Mutating an antibody against the UPF0102 protein A28LD_1870

A lone tryptophan marks one edge of the site on our target, the UPF0102 protein A28LD_1870 from Idiomarinaceae. Much of the rest is a helix of mixed hydrophobic and polar residues, flanked by strands. The binder is an antibody Fv. Every structure and every effect on binding here is computed, not measured.

Target sequence: MSTREVGTSYELLAEQFLQDKGMLPLARNQRVHYAEIDLILKDCEYLVFVEVKYRRDQNFSQILEQLRISQLERIKHAAKVWMTTENIIEHQTSCRFDLVTITGEPFHIEWFKDAF

Starting design: VH: QVQLVQSGAEVKKPGASVKVSCKGSGYTFTSGAMHWVRQAPGQRLEWIGEIHFDDGDTKYNQKFKGRVTLTVDISASTAYMELSSLRSEDTAVYYCARFVFSPDSPLKQIWGQGTLVTVSS VL: DVVMTQSPLSLPVTPGEPASISCRSSQSLQTRFGYVFLNWYLQKPGQSPQLLIYGNSNRFSGVPDRFSGSGSGTDFTLKISRVEAEDVGVYYCMQRLGYRRTFGQGTKVEIK

Folding the sequences together gives this model.
Amino acid sequence: MSTREVGTSYELLAEQFLQDKGMLPLARNQRVHYAEIDLILKDCEYLVFVEVKYRRDQNFSQILEQLRISQLERIKHAAKVWMTTENIIEHQTSCRFDLVTITGEPFHIEWFKDAF
Amino acid sequence: QVQLVQSGAEVKKPGASVKVSCKGSGYTFTSGAMHWVRQAPGQRLEWIGEIHFDDGDTKYNQKFKGRVTLTVDISASTAYMELSSLRSEDTAVYYCARFVFSPDSPLKQIWGQGTLVTVSS
Amino acid sequence: DVVMTQSPLSLPVTPGEPASISCRSSQSLQTRFGYVFLNWYLQKPGQSPQLLIYGNSNRFSGVPDRFSGSGSGTDFTLKISRVEAEDVGVYYCMQRLGYRRTFGQGTKVEIK
Repeated sequence: MSTREVGTSYELLAEQFLQDKGMLPLARNQRVHYAEIDLILKDCEYLVFVEVKYRRDQNFSQILEQLRISQLERIKHAAKVWMTTENIIEHQTSCRFDLVTITGEPFHIEWFKDAF
Repeated sequence: QVQLVQSGAEVKKPGASVKVSCKGSGYTFTSGAMHWVRQAPGQRLEWIGEIHFDDGDTKYNQKFKGRVTLTVDISASTAYMELSSLRSEDTAVYYCARFVFSPDSPLKQIWGQGTLVTVSS
Repeated sequence: DVVMTQSPLSLPVTPGEPASISCRSSQSLQTRFGYVFLNWYLQKPGQSPQLLIYGNSNRFSGVPDRFSGSGSGTDFTLKISRVEAEDVGVYYCMQRLGYRRTFGQGTKVEIK
């Protein structure tokens, strides 16, 4: 089983978790130039771009250490390009960037609203 | 091996209640949700509802509103579905299901073996 | 409620041949961005259901590549490119628009 196949299946788990929390899934795995946006959802008036991170163990500092300023900026840039491609006017749109973390030992899903 | 083991078959009279248990083995309940689905003989699958392990939040099919209660006992790794005011049309096999995480492998979905509830006078 | 309608309800097949199952919803299951709120399940004889396809076109882990989903809007199709003996059972489409889930009637696939 490839690392890519494993990561894609955990994006399904994150998506269902967010939908069950009241968000409306809009798109997934949007490749835009230099980045991939894992999930795109609607939460009330917000257009929400979600990064999904997974690790074997439940170590929040290790998960948070995977967040780099350059990666977060690439995701924000990809969101702007995606909105332009979809004819969504950025300055007229409330946007939010969320993080969902999934750890396996013990199994835990954590949702960080407006994380970046 | 991770699995869901449900309580045994039950025979009930109309108007009674039934409580079906669904016990997880080989893992702890910390996050995720348990879904409940039933299938009457020769009929389609019917979603009953779901319960989230982390906060106890529930969502129900409105068809069962007021008659179904989902609960979870985290320390016992057991989810429960209680259906009250039973009618003959509630005769069905009741299933629990959830996703489980397995390190370095894809997400899995597991289902309990099913619990037959028969409602007859 | 979103009504899901499958056809055919019974599908006798010859091993090695393709099979096709149709599912229609009473309202659109697709966002303007292409996300689709449709899953396919297989319930083999005497077994609990198992997830095959999610989001209309994504095979769940462990599902052979002979299974594929397609369609858009309100009309969806599950295809099996070459039916094998272990593919017998009842196939259900399910919508998950919002939190409520509803299933189609099922399509019983069996060897003729």

Heavy-chain residues carry the prefix H:, light-chain residues L:, and target residues none. Numbering runs sequentially along each chain, without an antibody scheme.

In the starting model, CDR-H3 lies against the helix around Tyr10 and Leu13, while CDR-H2 meets Asp20 and Lys21 at its end. CDR-H1 reaches the strand at Ile109, CDR-L1 covers Pro25, Leu26 and Trp82, and CDR-L3 makes polar contacts with Glu15, Gln19 and Asp20. Each trial is built on the best design so far and compared with it.

1. What happens with H:Gly32Ala + L:Tyr35Trp, which enlarge a residue in the first CDR of each chain? Result: the predicted effect is strongly negative, and the starting design stays. H:Gly32 only grazes Ile109, whereas L:Tyr35 hydrogen-bonds to Glu15 and lies against Pro25, Leu26 and Arg28. The variant cannot be placed reliably on the target. Tryptophan lacks the hydroxyl and alanine restricts the backbone, so either could be responsible.

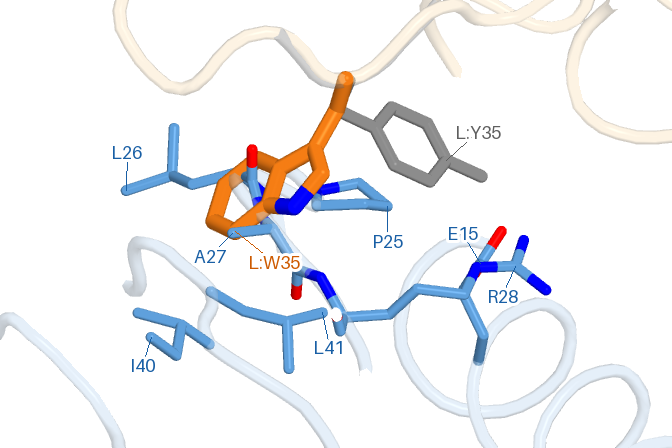
L:Tyr35Trp is overlaid on the earlier pose near Glu15, Pro25, Leu26 and Arg28, with the old side chain gray, the new one orange and target residues blue. Each close-up shows one of several predicted models, with close polar atoms joined by dashes; the description keeps to bonds found in a majority of the models.

2. How do two new charges fare, H:Thr30Glu + L:Phe60Arg, in CDR-H1 and CDR-L2? Result: a large negative effect is predicted. Beforehand, H:Thr30 hydrogen-bonds to the backbone of Phe107 and L:Phe60 rests on Leu12. No trustworthy pose emerges afterwards. Glutamate cannot donate a hydrogen bond as threonine does, and arginine is plausibly a poor partner for leucine.

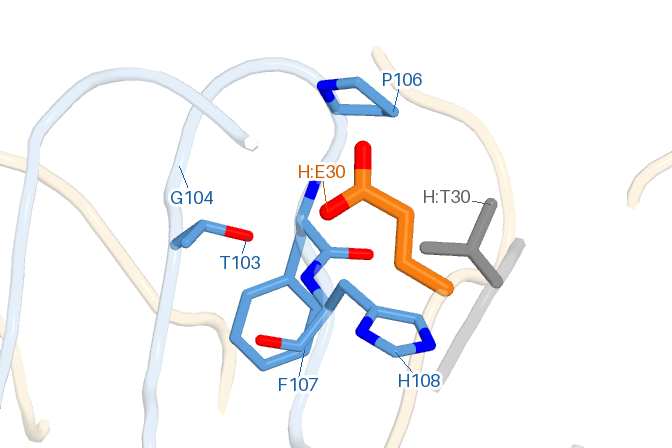
H:Thr30Glu is overlaid on the earlier pose beside Pro106, Phe107 and His108.

3. What about H:Gly32Leu + H:Phe101Gln, making CDR-H1 more hydrophobic and CDR-H3 more polar? Result: the predicted effect is strongly negative. The ring of H:Phe101 sits among Tyr10, Thr103, Gly104 and Phe107, a partly aromatic patch that an amide may cover poorly. Leucine may also crowd the glycine's place near Ile109. The variant's own contacts are too uncertain to read.

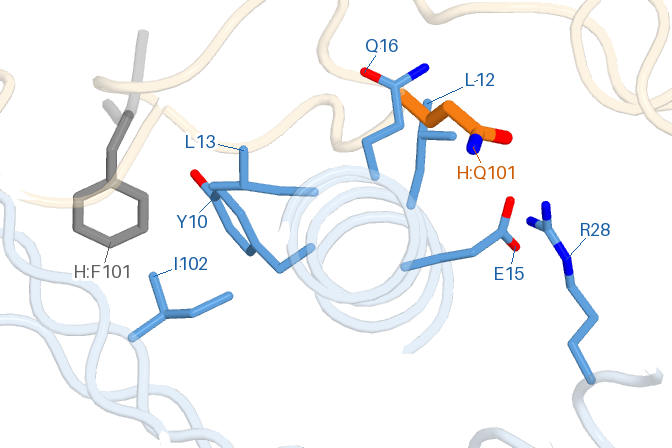
H:Phe101Gln is overlaid on the earlier pose with Tyr10, Leu12, Leu13 and Gln16.

4. How does the design respond to the conservative pair H:Asp55Asn + L:Phe33Tyr, in CDR-H2 and CDR-L1? Result: the predicted effect is negative. H:Asp55 forms a salt bridge with Lys21, which neutral asparagine cannot keep. L:Phe33 lies against Leu26, Trp82, Glu86 and Ile88, where an added hydroxyl may be awkward. Without a dependable pose, both explanations remain guesses.

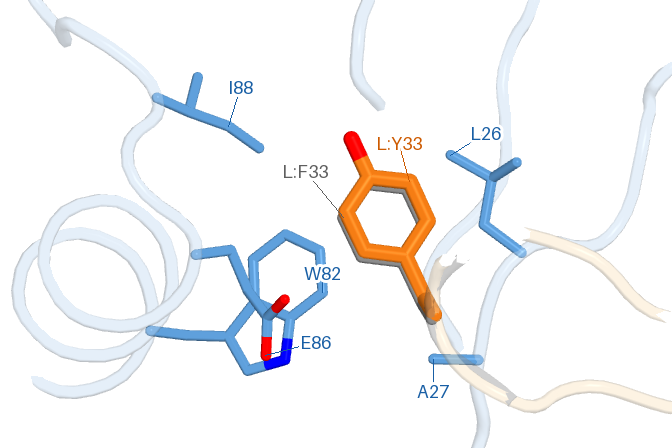
L:Phe33Tyr appears with Leu26, Trp82, Glu86 and Ile88.

5. What would you expect from H:Ser31Thr + H:Phe101Leu, in CDR-H1 and CDR-H3? Result: the predicted effect is negative and large, so the starting design still stands. H:Ser31 fits against His108 and hydrogen-bonds to the Ile109 backbone. Threonine adds a branch there, while leucine removes the flat ring beside Tyr10 and Phe107. This design may depend on those shapes, though the variant settles into no clear pose.

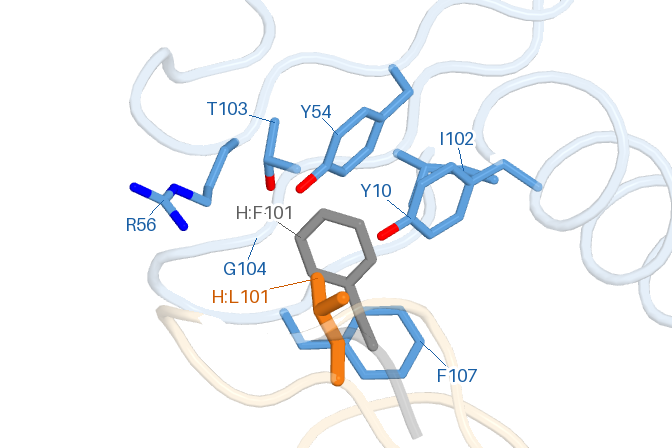
H:Phe101Leu is shown among Tyr10, Thr103, Gly104 and Phe107.

6. What follows from changing CDR-H2, CDR-H3 and CDR-L1 together, with H:His52Asp + H:Phe99Pro + L:Arg32Tyr + L:Tyr35Leu? Result: the predicted effect is strongly positive, and all four mutations enter the best design so far. Where histidine simply rests against Asp20 and Lys21, H:Asp52 makes a salt bridge to Lys21. H:Pro99 keeps the phenylalanine's contact with Gln16 but leaves Leu12 and Leu13. L:Leu35 gives up the hydrogen bond to Glu15 and lies along Leu26, Ala27 and Arg28, while L:Tyr32, like the arginine, only brushes Glu86. The whole pose shifts: H:His35 now hydrogen-bonds to Asp20 and the H:Pro103 backbone to Ser9, and H:Asp55 loses Lys21. The new charge pair and altered seating may both help, but no single mutation can take the credit.

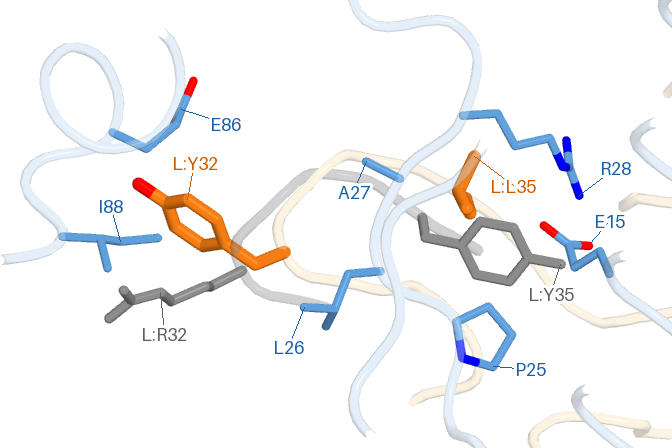
L:Tyr35Leu and L:Arg32Tyr are drawn with Glu15, Leu26, Ala27, Arg28 and Glu86.

7. What if the aromatic ring moves one place along CDR-H3, through H:Phe101Leu + H:Ser102Phe? Result: the predicted effect is negative, and neither is kept. H:Leu101 retains Tyr10, Leu13 and Phe107, trading the target's Tyr54 for Ser9. H:Phe102 reaches Glu105, where serine has no steady partner. H:Asp55 regains Lys21, but H:Pro99 leaves Gln16 and H:Pro103 loses its backbone bond to Ser9, suggesting a less well seated loop.

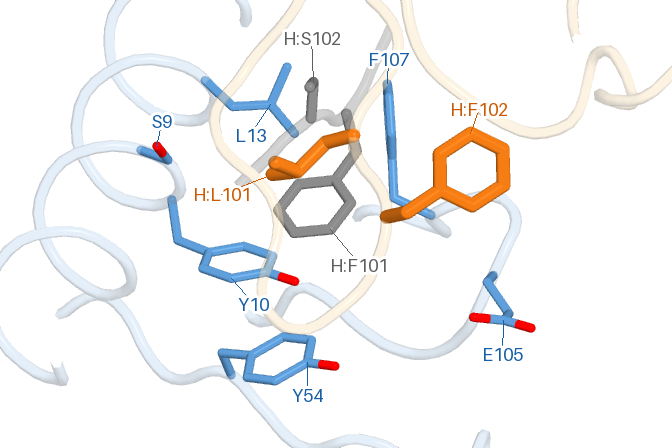
H:Phe101Leu and H:Ser102Phe appear beside Ser9, Tyr10, Leu13, Glu105 and Phe107.

8. How does H:Thr30Asn + H:Asp52Tyr + H:Asp104Leu + L:Tyr99Lys fare, spread across four loops? Result: a strongly negative effect is predicted. Tyrosine cannot preserve the H:Asp52 salt bridge to Lys21, one plausible cost. But H:Thr30 bonds to the Phe107 backbone, L:Tyr99 leans on Asp20 and H:Asp104 skims Met1, and no reliable model shows what replaces these contacts.

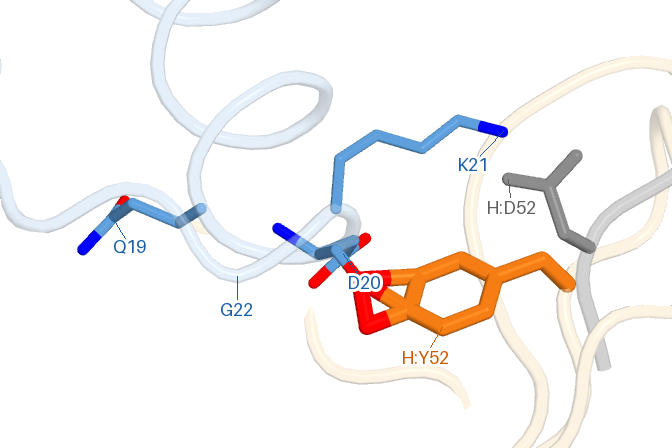
H:Asp52Tyr is shown with Gln19, Asp20, Lys21 and Gly22.

9. What comes of adding positive charge to CDR-H1 and the light framework, with H:Gly32Lys + L:Tyr54Arg? Result: the predicted effect is strongly negative. H:Gly32 hardly meets Phe17 and L:Tyr54 hardly meets Leu12, so lost contacts explain little, and the new pose is uncertain. Alanine, leucine and lysine at H:32 have all accompanied large losses, hinting that glycine's size or flexibility matters.

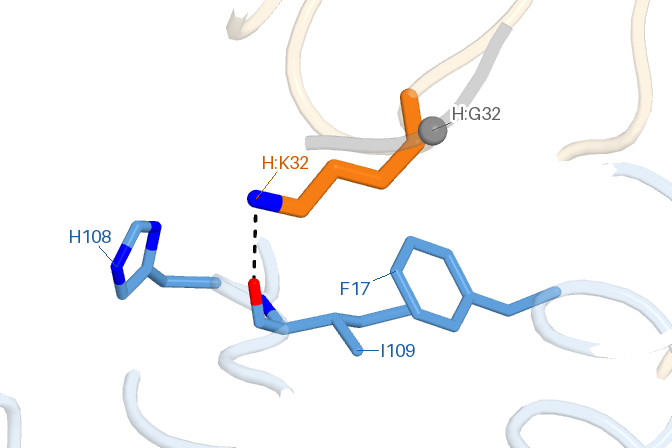
H:Gly32Lys is drawn near Phe17, His108 and Ile109.

10. What do a longer acid in CDR-H2 and a shorter side chain in CDR-L3 do, in H:Asp52Glu + L:Arg96Ser? Result: their predicted effect is large and negative. L:Arg96 hydrogen-bonds to Gln16 and Gln19, a span that serine probably cannot match. Glutamate keeps the charge that pairs with Lys21 but may misplace it. No convincing complex forms in the model to separate these possibilities.

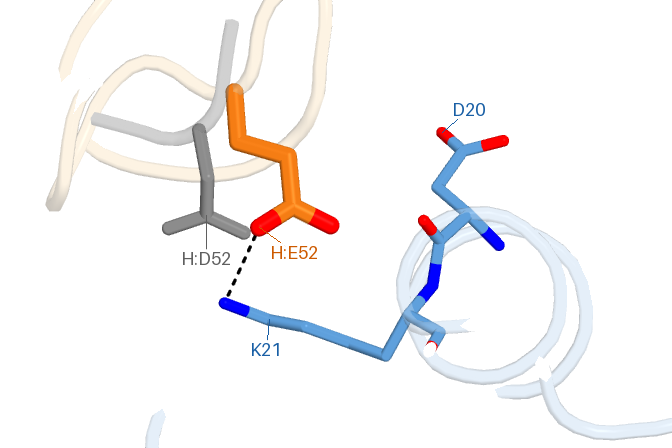
H:Asp52Glu appears beside Asp20 and Lys21.

11. Where does H:Asp52His + H:Phe101Tyr + L:Thr31Asn + L:Phe37Thr lead, with the light-chain pair both in CDR-L1? Result: the predicted effect is strongly negative. Histidine removes an acid facing Lys21, and tyrosine adds a hydroxyl to a ring lying among Tyr10, Leu13, Tyr54 and Phe107. L:Thr31 hydrogen-bonds to the Leu26 backbone, and L:Phe37 covers Glu15, Gln19 and Pro25. With the variant's placement unresolved, any of these could matter.

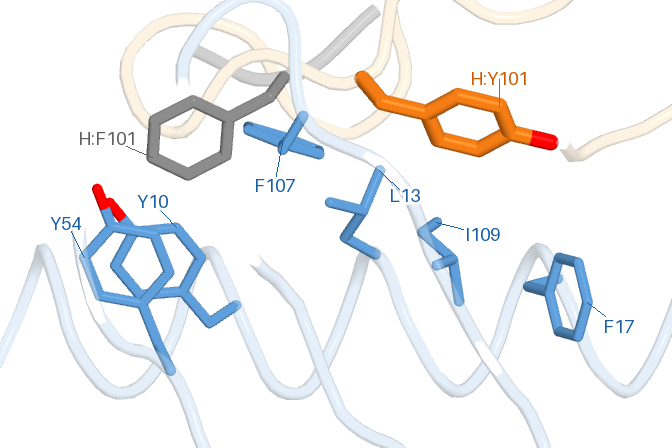
H:Phe101Tyr is shown among Tyr10, Leu13, Phe17, Tyr54 and Phe107.

12. And if we take only H:Phe101Tyr + L:Phe37Thr from that set? Result: the predicted effect is again strongly negative, so the design from trial 6 remains. This time the contacts can be read. H:Tyr101 keeps Leu13 and Phe107 but exchanges Tyr10 and Tyr54 for Ile109, and the H:Pro103 bond to Ser9 disappears. Little L:Thr37 loses Glu15 and Gln19 and scarcely reaches Pro25. This pair suffices for a large loss, plausibly through poorer packing at either position.

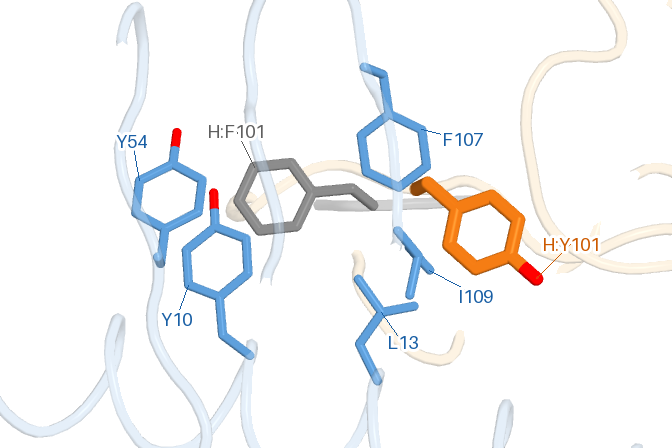
H:Phe101Tyr is drawn with Tyr10, Leu13, Tyr54, Phe107 and Ile109.

13. What do you make of L:Phe37Tyr + L:Asn58Ile, in CDR-L1 and CDR-L2? Result: the predicted effect is positive, and both mutations join the best design so far. L:Tyr37 preserves the ring's packing against Glu15, Gln19 and Pro25, and its hydroxyl adds hydrogen bonds to Glu15 and Arg28. Elsewhere L:Leu97 gains Pro25, while the bonds from H:Thr30 to Phe107 and L:Arg96 to Gln16 lapse. Neither residue at L:58 makes lasting contact, so tyrosine is the likelier contributor, although it is not tested alone.

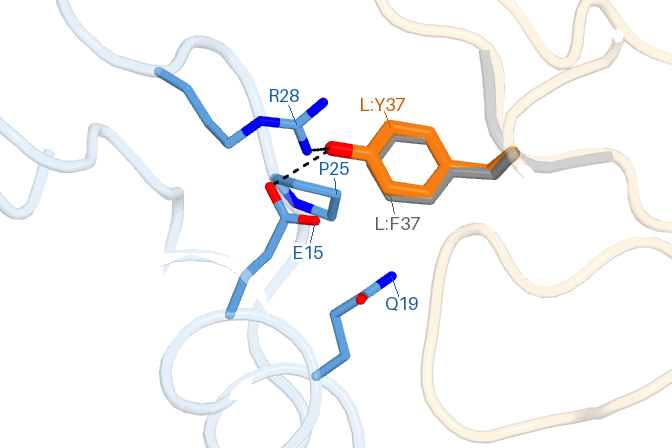
L:Phe37Tyr appears with Glu15, Gln19, Pro25 and Arg28.

14. What happens when two heavy-chain serines grow, in H:Ser31Thr + H:Ser102Phe? Result: a large negative effect is predicted, and the pair is dropped. H:Ser31 hydrogen-bonds to His108 and the Ile109 backbone, whereas threonine here merely rests on Ile109. H:Phe102 finds no stable partner where serine brushes Leu13 and Phe107. H:Gln109 also loses its bond to Gln16. A salt bridge regained between L:Arg96 and Glu15 apparently fails to compensate.

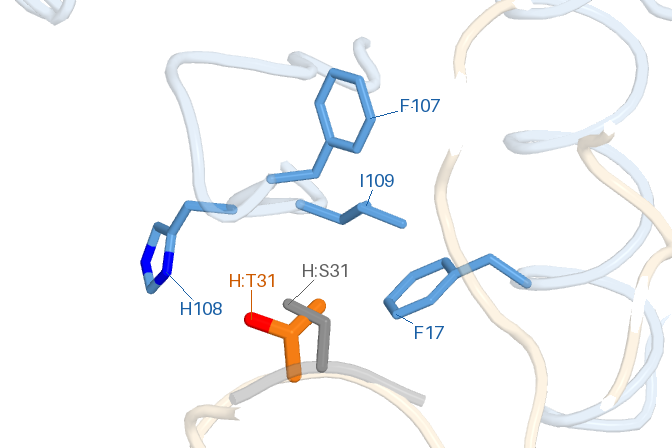
H:Ser31Thr is shown beside Phe17, Phe107, His108 and Ile109.

15. How does H:Ser31Thr + H:Phe101Leu, the pair from trial 5, fare on the best design so far? Result: the predicted effect is roughly neutral, and the pair is not adopted. H:Thr31 loses the hydrogen bond to His108 but lies against it and keeps the bond to the Ile109 backbone. H:Leu101 meets Phe107 in place of Leu13, Phe17 and Ile109. The cost of this pair evidently depends on the surrounding design. Since threonine is tolerated here, suspicion in trial 14 moves toward H:Phe102 or that particular combination.

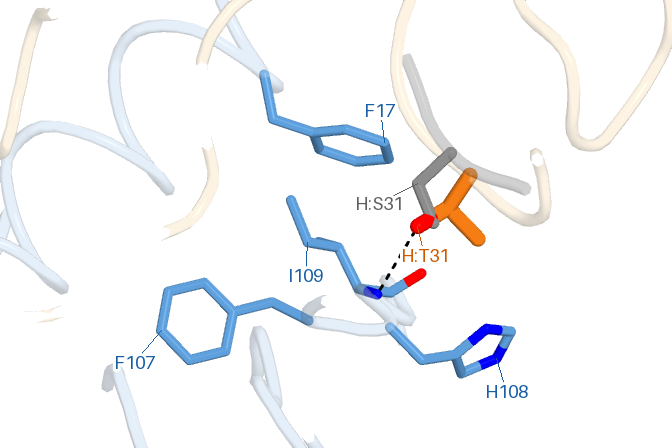
H:Ser31Thr is drawn with Phe17, Phe107, His108 and Ile109.

16. What would you predict for H:Asp52His + H:Ser102Phe, in CDR-H2 and CDR-H3? Result: the predicted effect is negative. Histidine touches Asp20 and Lys21 and hydrogen-bonds to the Asp20 backbone, but the salt bridge is gone. H:Phe102 again lacks a steady partner, and H:Pro103 loses Ser9 and Tyr10. New CDR-H1 contacts with Phe107 seem too little to repay these losses.

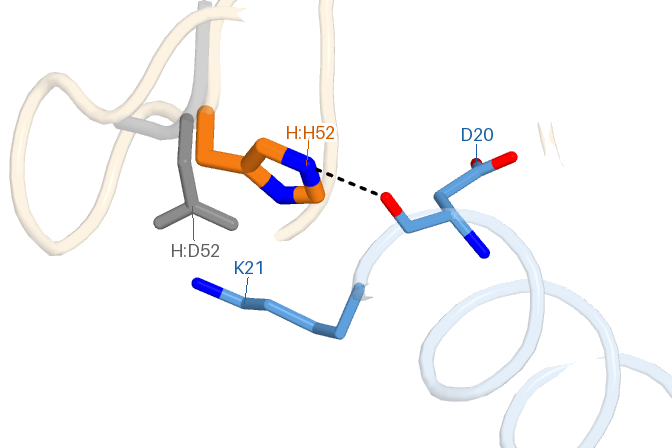
H:Asp52His appears next to Asp20 and Lys21.

The best design overall comes from trial 13 and carries H:His52Asp + H:Phe99Pro + L:Arg32Tyr + L:Tyr35Leu + L:Phe37Tyr + L:Asn58Ile. Against the start, the predicted effect is strongly positive, with moderate confidence in the modelled interface.

Final design: VH: QVQLVQSGAEVKKPGASVKVSCKGSGYTFTSGAMHWVRQAPGQRLEWIGEIDFDDGDTKYNQKFKGRVTLTVDISASTAYMELSSLRSEDTAVYYCARPVFSPDSPLKQIWGQGTLVTVSS VL: DVVMTQSPLSLPVTPGEPASISCRSSQSLQTYFGLVYLNWYLQKPGQSPQLLIYGNSIRFSGVPDRFSGSGSGTDFTLKISRVEAEDVGVYYCMQRLGYRRTFGQGTKVEIK

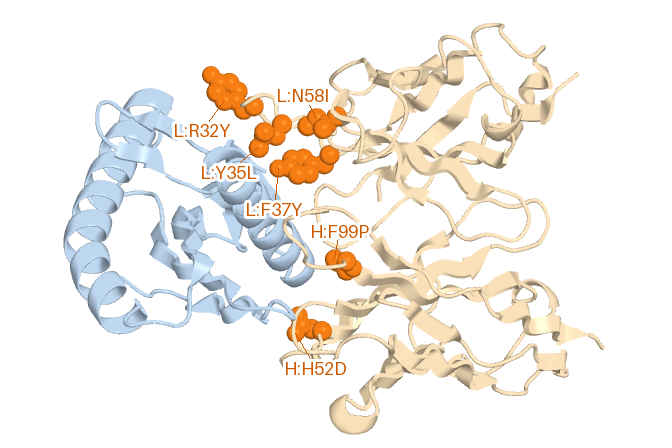
The whole final complex shows the target in pale blue, the binder in pale orange and side chains that differ from the start as orange spheres.

So what does this target want? At the end of its helix, the predictions favor complementary charges and polar groups: aspartates at H:52 and H:54 for Lys21, with L:Arg101 and H:His35 for Asp20. Between helix and strand, they favor an aromatic ring bearing a hydroxyl at L:37, covering Pro25 while bonding to Glu15 and Arg28, with L:Arg96 holding Gln19 nearby. Hydrophobic side chains supply the packing, with L:Phe33 on Leu26 and Trp82, L:Leu35 on Ala27, and H:Phe101 on Leu13, Phe17 and Ile109. Leucine at H:101 is tolerated in only one setting. Small hydroxyl residues at H:31 and L:31 bond to the backbone of the flanking strands.

The predictions disfavor variants that enlarge H:Gly32, put phenylalanine at H:102, shrink L:37 to threonine or replace H:Asp52. Because these mutations always come with others, each warning is an inference from recurring patterns.